Shaping a minibinder against a flavobacterial cytochrome c

Our target was a cytochrome c from Flavobacteriia, or possibly one domain of it. The site lay mostly on two of its loops, with a neighboring helix at the edge.

Here is the target's sequence: MVLFLQSCYYDELPADSGVLPTNVSFSQDVQRIFNVSCIGCHSGAIKLDLRSANSYQSLINGNYVLPNDATNSKLIKSLKGDGMAIMPPTGGLSNSDINTVIQWINEGAIKN

And here is the 72-residue minibinder we began with: SKEEEEMVKMKLAILRPILRPLHRRIMRLKREYARTGDEKVKKEVKRLEKIRLALFKIYMALADQYEDFANQ

The two are predicted to dock like this:
Amino acid sequence: MVLFLQSCYYDELPADSGVLPTNVSFSQDVQRIFNVSCIGCHSGAIKLDLRSANSYQSLINGNYVLPNDATNSKLIKSLKGDGMAIMPPTGGLSNSDINTVIQWINEGAIKN
Amino acid sequence: SKEEEEMVKMKLAILRPILRPLHRRIMRLKREYARTGDEKVKKEVKRLEKIRLALFKIYMALADQYEDFANQ
């Protein structure tokens, strides 16, 4: 159930997501997840490079994220194995890590 | 076809239990290297990372095929 961020003119964003993290930083929170879980394989030898210098642009150029729409974002579908082969194949991310990436996308997928 | 999709799903399912223990061994050795600085351990990590990358490329090719089925 995607929250309606665009529905609140001058209102704050909906806060009904429960225990999800807020104000997620790409450069610190999301990149940490990539560094721990993804760059062992996603480090320039294949089409998605998740090393810190290239990760944001790779995600945007590859259309892996739809800002404000984590549910339909290919990155999230891959992390959950939802109609896609699960990533990483070596063991899925924790729900906490997946929720962190979800929140970053739903907060606009900004390079923060 | 549905048969091709199930075959690709099965191949993906076979690769995951191969990749998972390989990855765990790499991570154990990386922690060992961090503690010891042992160059023999680092060399073994590099060897295993090449194997993991080769298997990961196969996994990615299969994942691309599976994604093609999901887009229909």

One target loop supplied G40 through K47, and the other a largely nonpolar stretch from G83 to T90. The binder's first helix lay along that second loop, while its second helix spanned both and reached target K74. Every structure and every verdict on binding came from computation, and nothing was measured. At each step, a script edited the best design so far, which I'll call the reference.

Step 1. Y59M appeared detrimental to predicted binding. This tyrosine, on the binder's second helix, had rested against target A85, M87 and P89 and hydrogen-bonded to the backbone of I86. With methionine, the binder could not be placed reliably, perhaps because both the ring and its hydroxyl were gone. The starting design remained the reference.

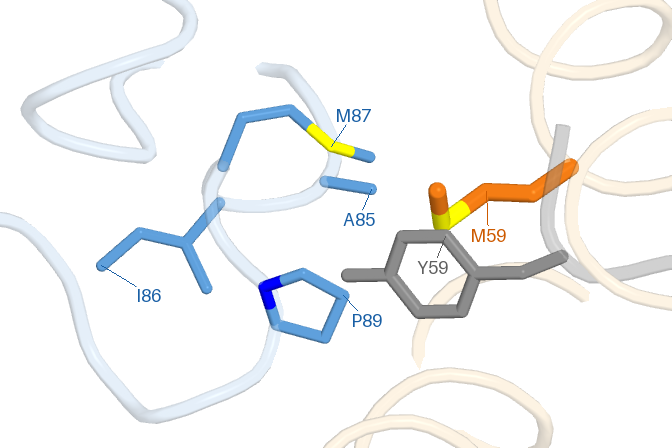
Y59M beside target A85, I86, M87 and P89, with the old side chain in gray, the new one in orange and target residues in blue. Only one of the repeated predictions is pictured each time, with dashes for its possible hydrogen bonds; only those that persist from model to model count as bonds in the text.

Step 2. When H23R was applied, predicted binding went down. The histidine, on the first helix, had touched target T90. The variant gave no dependable bound structure, so I can only suggest that a long, charged arginine fitted poorly there. The edit was dropped.

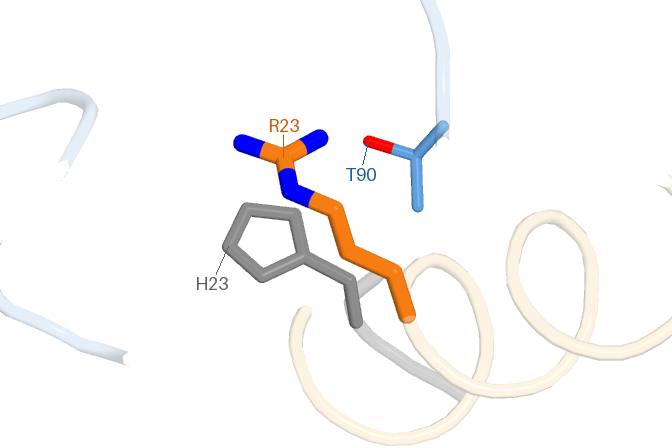
The H23R edit next to target T90.

Step 3. Introduced into this binder, M60Q had no real effect on predicted binding. The second-helix methionine had leaned on target M87, whereas glutamine only grazed H42, I46, K47 and M87. Binder E67 also lost its packing against target K74 and M84. Those losses apparently cost little, but with no gain the reference stood.

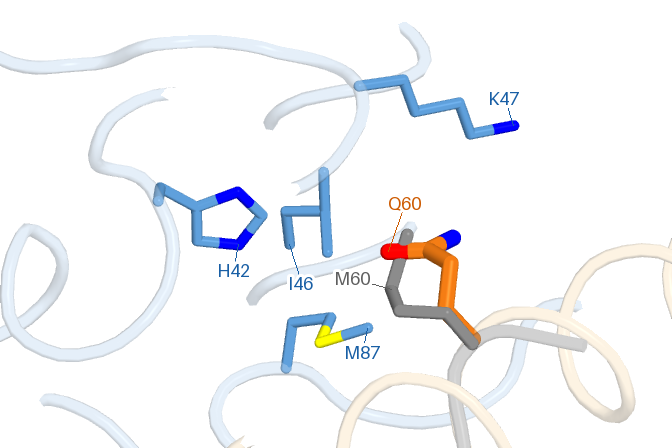
M60Q among target H42, I46, K47 and M87.

Step 4. The predicted outcome of H23N+R52K+F56G was a gain in binding. Asparagine kept the histidine's contact with target T90. On the second helix, lysine stayed against target C41 but lacked the arginine's hydrogen bond to the G40 backbone. The phenylalanine had touched target C41, H42, I46, M87 and P89, while glycine scarcely reached C41 and I46. Binder M60 also shifted from target M87 to K47. Losing contacts hardly explains a gain. Removing the ring may have let the helix settle better, but no single edit can take the credit. All three entered the reference.

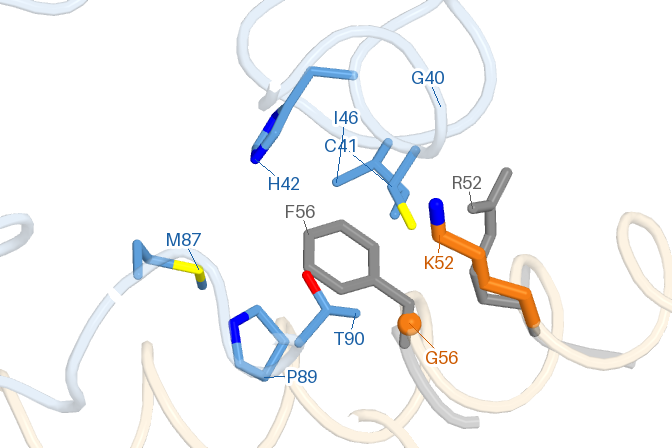
F56G and R52K with target G40, C41, H42, I46, M87, P89 and T90.

Step 5. The M60Q variant of this new design was expected to bind more tightly than the reference. Methionine had now been lying against target H42, I46 and K47. Glutamine held only I46, and binder L53 picked up target C41. So an edit that had been neutral now helped, perhaps because the preceding edits had moved this position into surroundings that suited a polar side chain. It was kept.

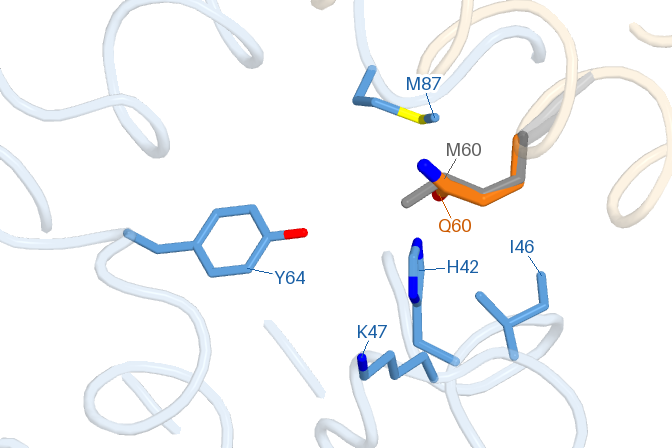
M60Q with target H42, I46, K47, Y64 and M87.

Step 6. Modeling suggested that, with L12I, the binder lost affinity. Both side chains reached target A85 from the first helix, but binder E67 lost contact with target M84. Isoleucine branches closer to the backbone, which may have altered how the helices sat. Leucine stayed.

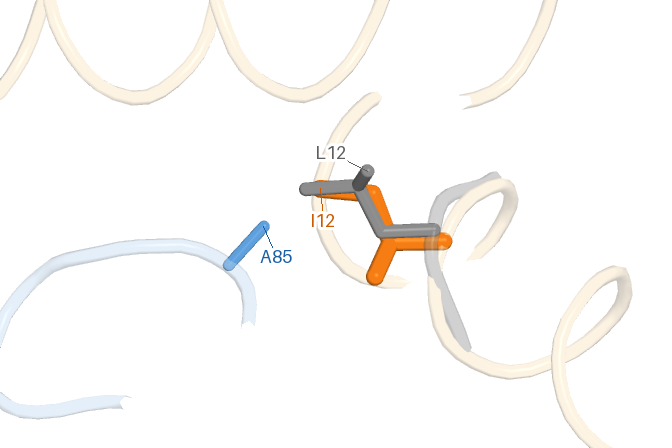
L12I alongside target A85.

Step 7. L19T+L53F+Q60V appeared severely detrimental to predicted binding. In the reference, binder L19 on the first helix met target P89, while L53 met target C41 and A45, and Q60 met target I46. The variant had no trustworthy placement to compare. A shorter polar residue against proline, a bulkier ring or the loss of an amide could each have hurt, and all three edits were discarded.

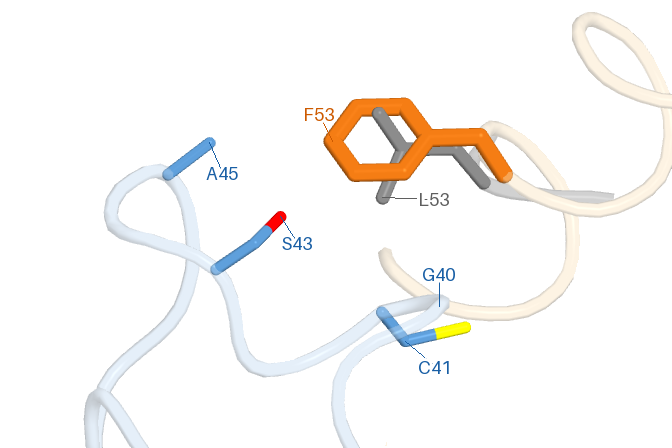
L53F near target G40, C41, S43 and A45.

Step 8. With Y59V applied, predicted binding fell steeply, and the complex could not be modeled with confidence. Valine is probably too short to cover target A85, M87 and P89, and its side chain cannot hydrogen-bond to I86. Together with the methionine result, this suggested that nonpolar character alone was not enough. Tyrosine was retained.

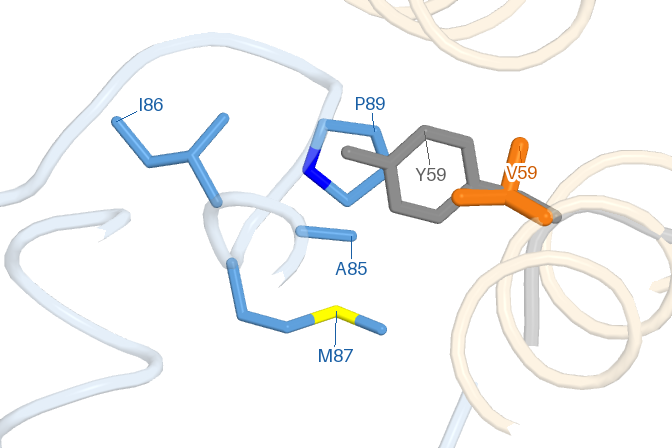
Y59V laid onto the earlier design's pose, with target A85, I86, M87 and P89.

Step 9. Introduced on its own, L19R greatly impaired predicted binding. Leucine had offered a nonpolar surface to the ring of target P89. With arginine, the binder's position became uncertain, plausibly because a long, charged side chain is costly to bury there. The reference was unchanged.

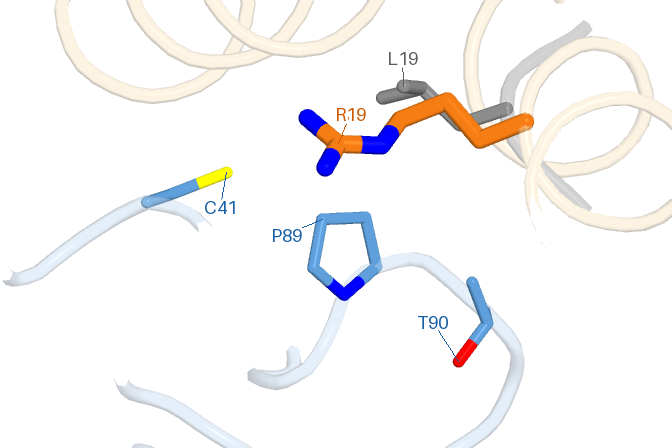
L19R with target C41, P89 and T90.

Step 10. The computed outcome of K57V was a gain in binding. This second-helix lysine had touched target A45 and I46. Valine kept only I46, and binder L53 also let go of target A45. A compact, uncharged side chain may simply have been a better partner for isoleucine. The edit was carried forward.

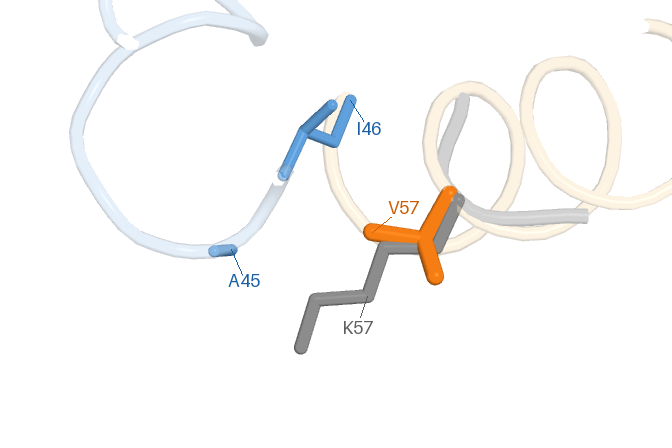
K57V beside target A45 and I46.

Step 11. The Y66L variant was expected to bind about as well as the reference. Near the end of the second helix, tyrosine had rested on target M84, while leucine merely brushed A85. That ring's contact seemed to contribute little, though without an improvement the tyrosine stayed.

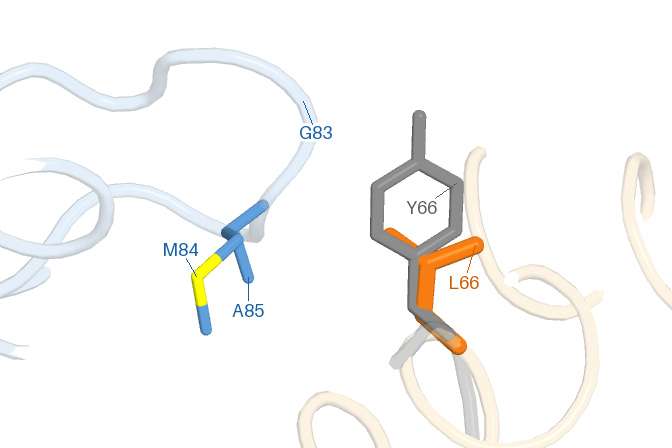
Y66L near target G83, M84 and A85.

Step 12. Modeling suggested that A63Q cost the binder a great deal of affinity. The second-helix alanine had only skimmed target A85 and M87. Glutamine pressed against M84 and A85 and hydrogen-bonded to the A85 backbone. Those added contacts don't account for a loss, unless making room for them disturbed the fit nearby. Alanine was kept.

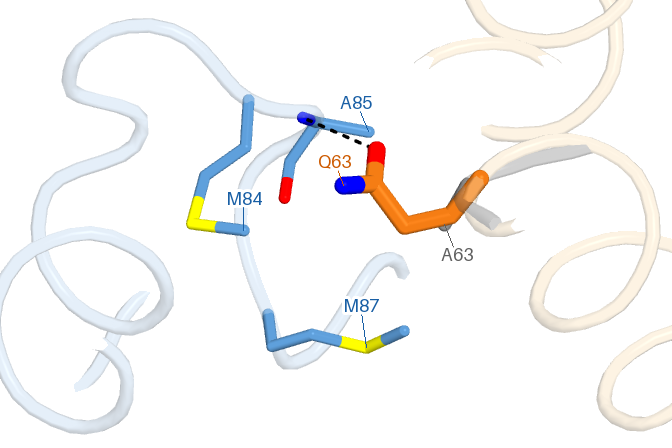
A63Q with target M84, A85 and M87.

Step 13. L19M+Q60E+Y66L appeared strongly detrimental to predicted binding. Methionine kept the leucine's contact with target P89 and added T90, glutamate touched I46 as glutamine had, and binder position 66 again traded target M84 for a glancing touch on A85. Since Y66L alone had been neutral, suspicion fell on the flexible methionine, the new negative charge or the combination. None was adopted.

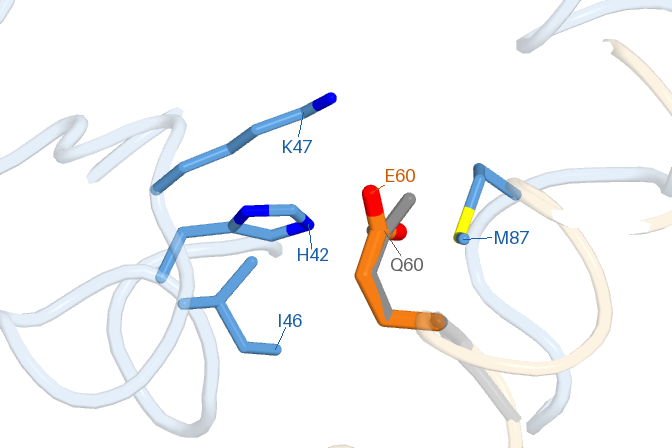
Q60E among target H42, I46, K47 and M87.

Step 14. Once P17G was applied, predicted binding went up. Neither residue made lasting contact with the target, so the contacts offer no explanation. Proline distorts helices, and removing it may have let the first helix present binder R16, L19 and R20 more comfortably. Glycine joined the reference.

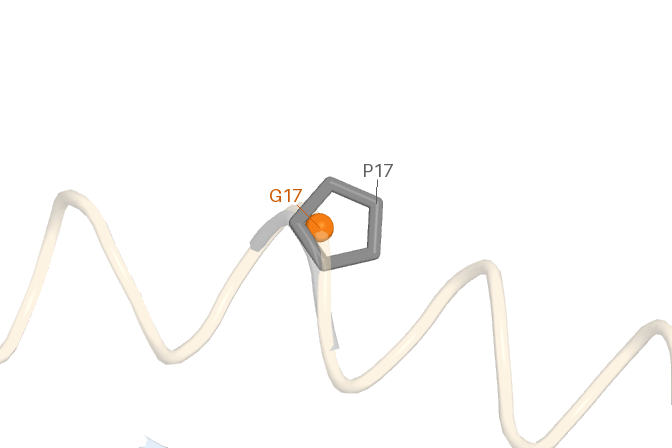
P17G, with no target residue close enough to be drawn.

Step 15. Placed in the second helix, L53W sharply impaired predicted binding. Leucine had sat against target C41. Tryptophan met A45 instead, and binder K52 lost its hold on target C41 too. The large ring may have pushed the helix off this loop, which would also fit the earlier combination containing L53F. The edit was rejected.

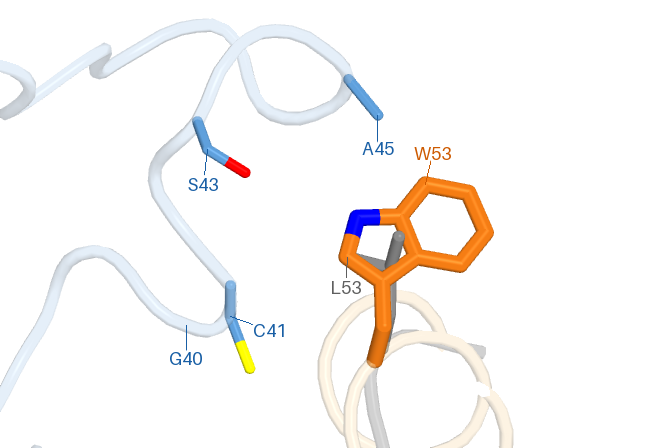
L53W near target G40, C41, S43 and A45.

Step 16. The predicted outcome of R16F was a large loss of binding. On the first helix, phenylalanine preserved the arginine's contacts with target I86 and P89 and added G91, but binder K52 again came away from target C41. A rigid ring at one loop may have spoiled the fit at the other. Arginine remained.

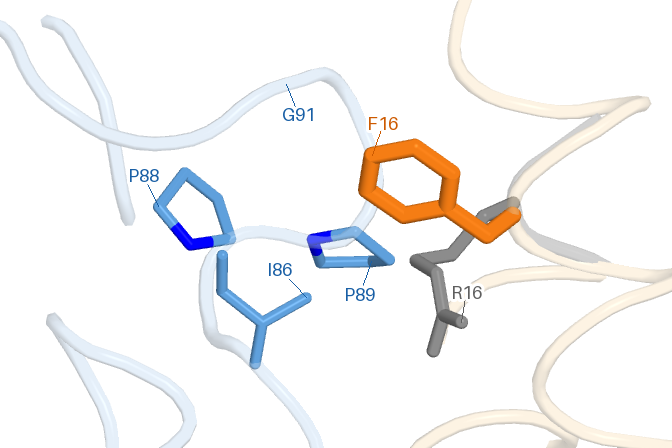
R16F with target I86, P88, P89 and G91.

The best design was therefore the one from step 14, carrying P17G+H23N+R52K+F56G+K57V+M60Q. It was predicted to bind far better than the start, and its interface was modeled with confidence.

Here is its sequence: SKEEEEMVKMKLAILRGILRPLNRRIMRLKREYARTGDEKVKKEVKRLEKIKLALGVIYQALADQYEDFANQ

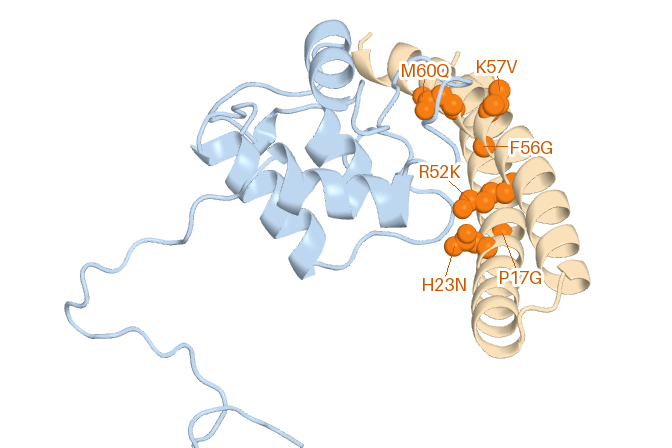
The final complex, with the target in pale blue, the binder in pale orange and side chains that differ from the start as orange spheres.

So what does this target want from a binder? Along the target loop from A85 to T90, the predictions favored a tyrosine at binder position 59, for its ring and its hydrogen bond to the backbone, with leucines at 12 and 19 and arginine at 16. Binder R20 and N23 covered target T90. At the other loop, they favored binder K52 and L53 against target C41, a neutral glutamine at 60 against target I46, and a compact valine at 57. Binder E67 kept its salt bridge to target K74, although its worth was never tested directly.

The predictions also favored a small residue at binder position 63 and glycine over proline at 17, while N23, K52 and G56 were supported only as a group. They argued against replacing binder Y59, against arginine at 19 or 23, and against large rings at 16 or 53. Above all, extra contacts were a poor guide: predicted binding tended to improve when the binder shed bulk on its second helix while staying in touch with both loops.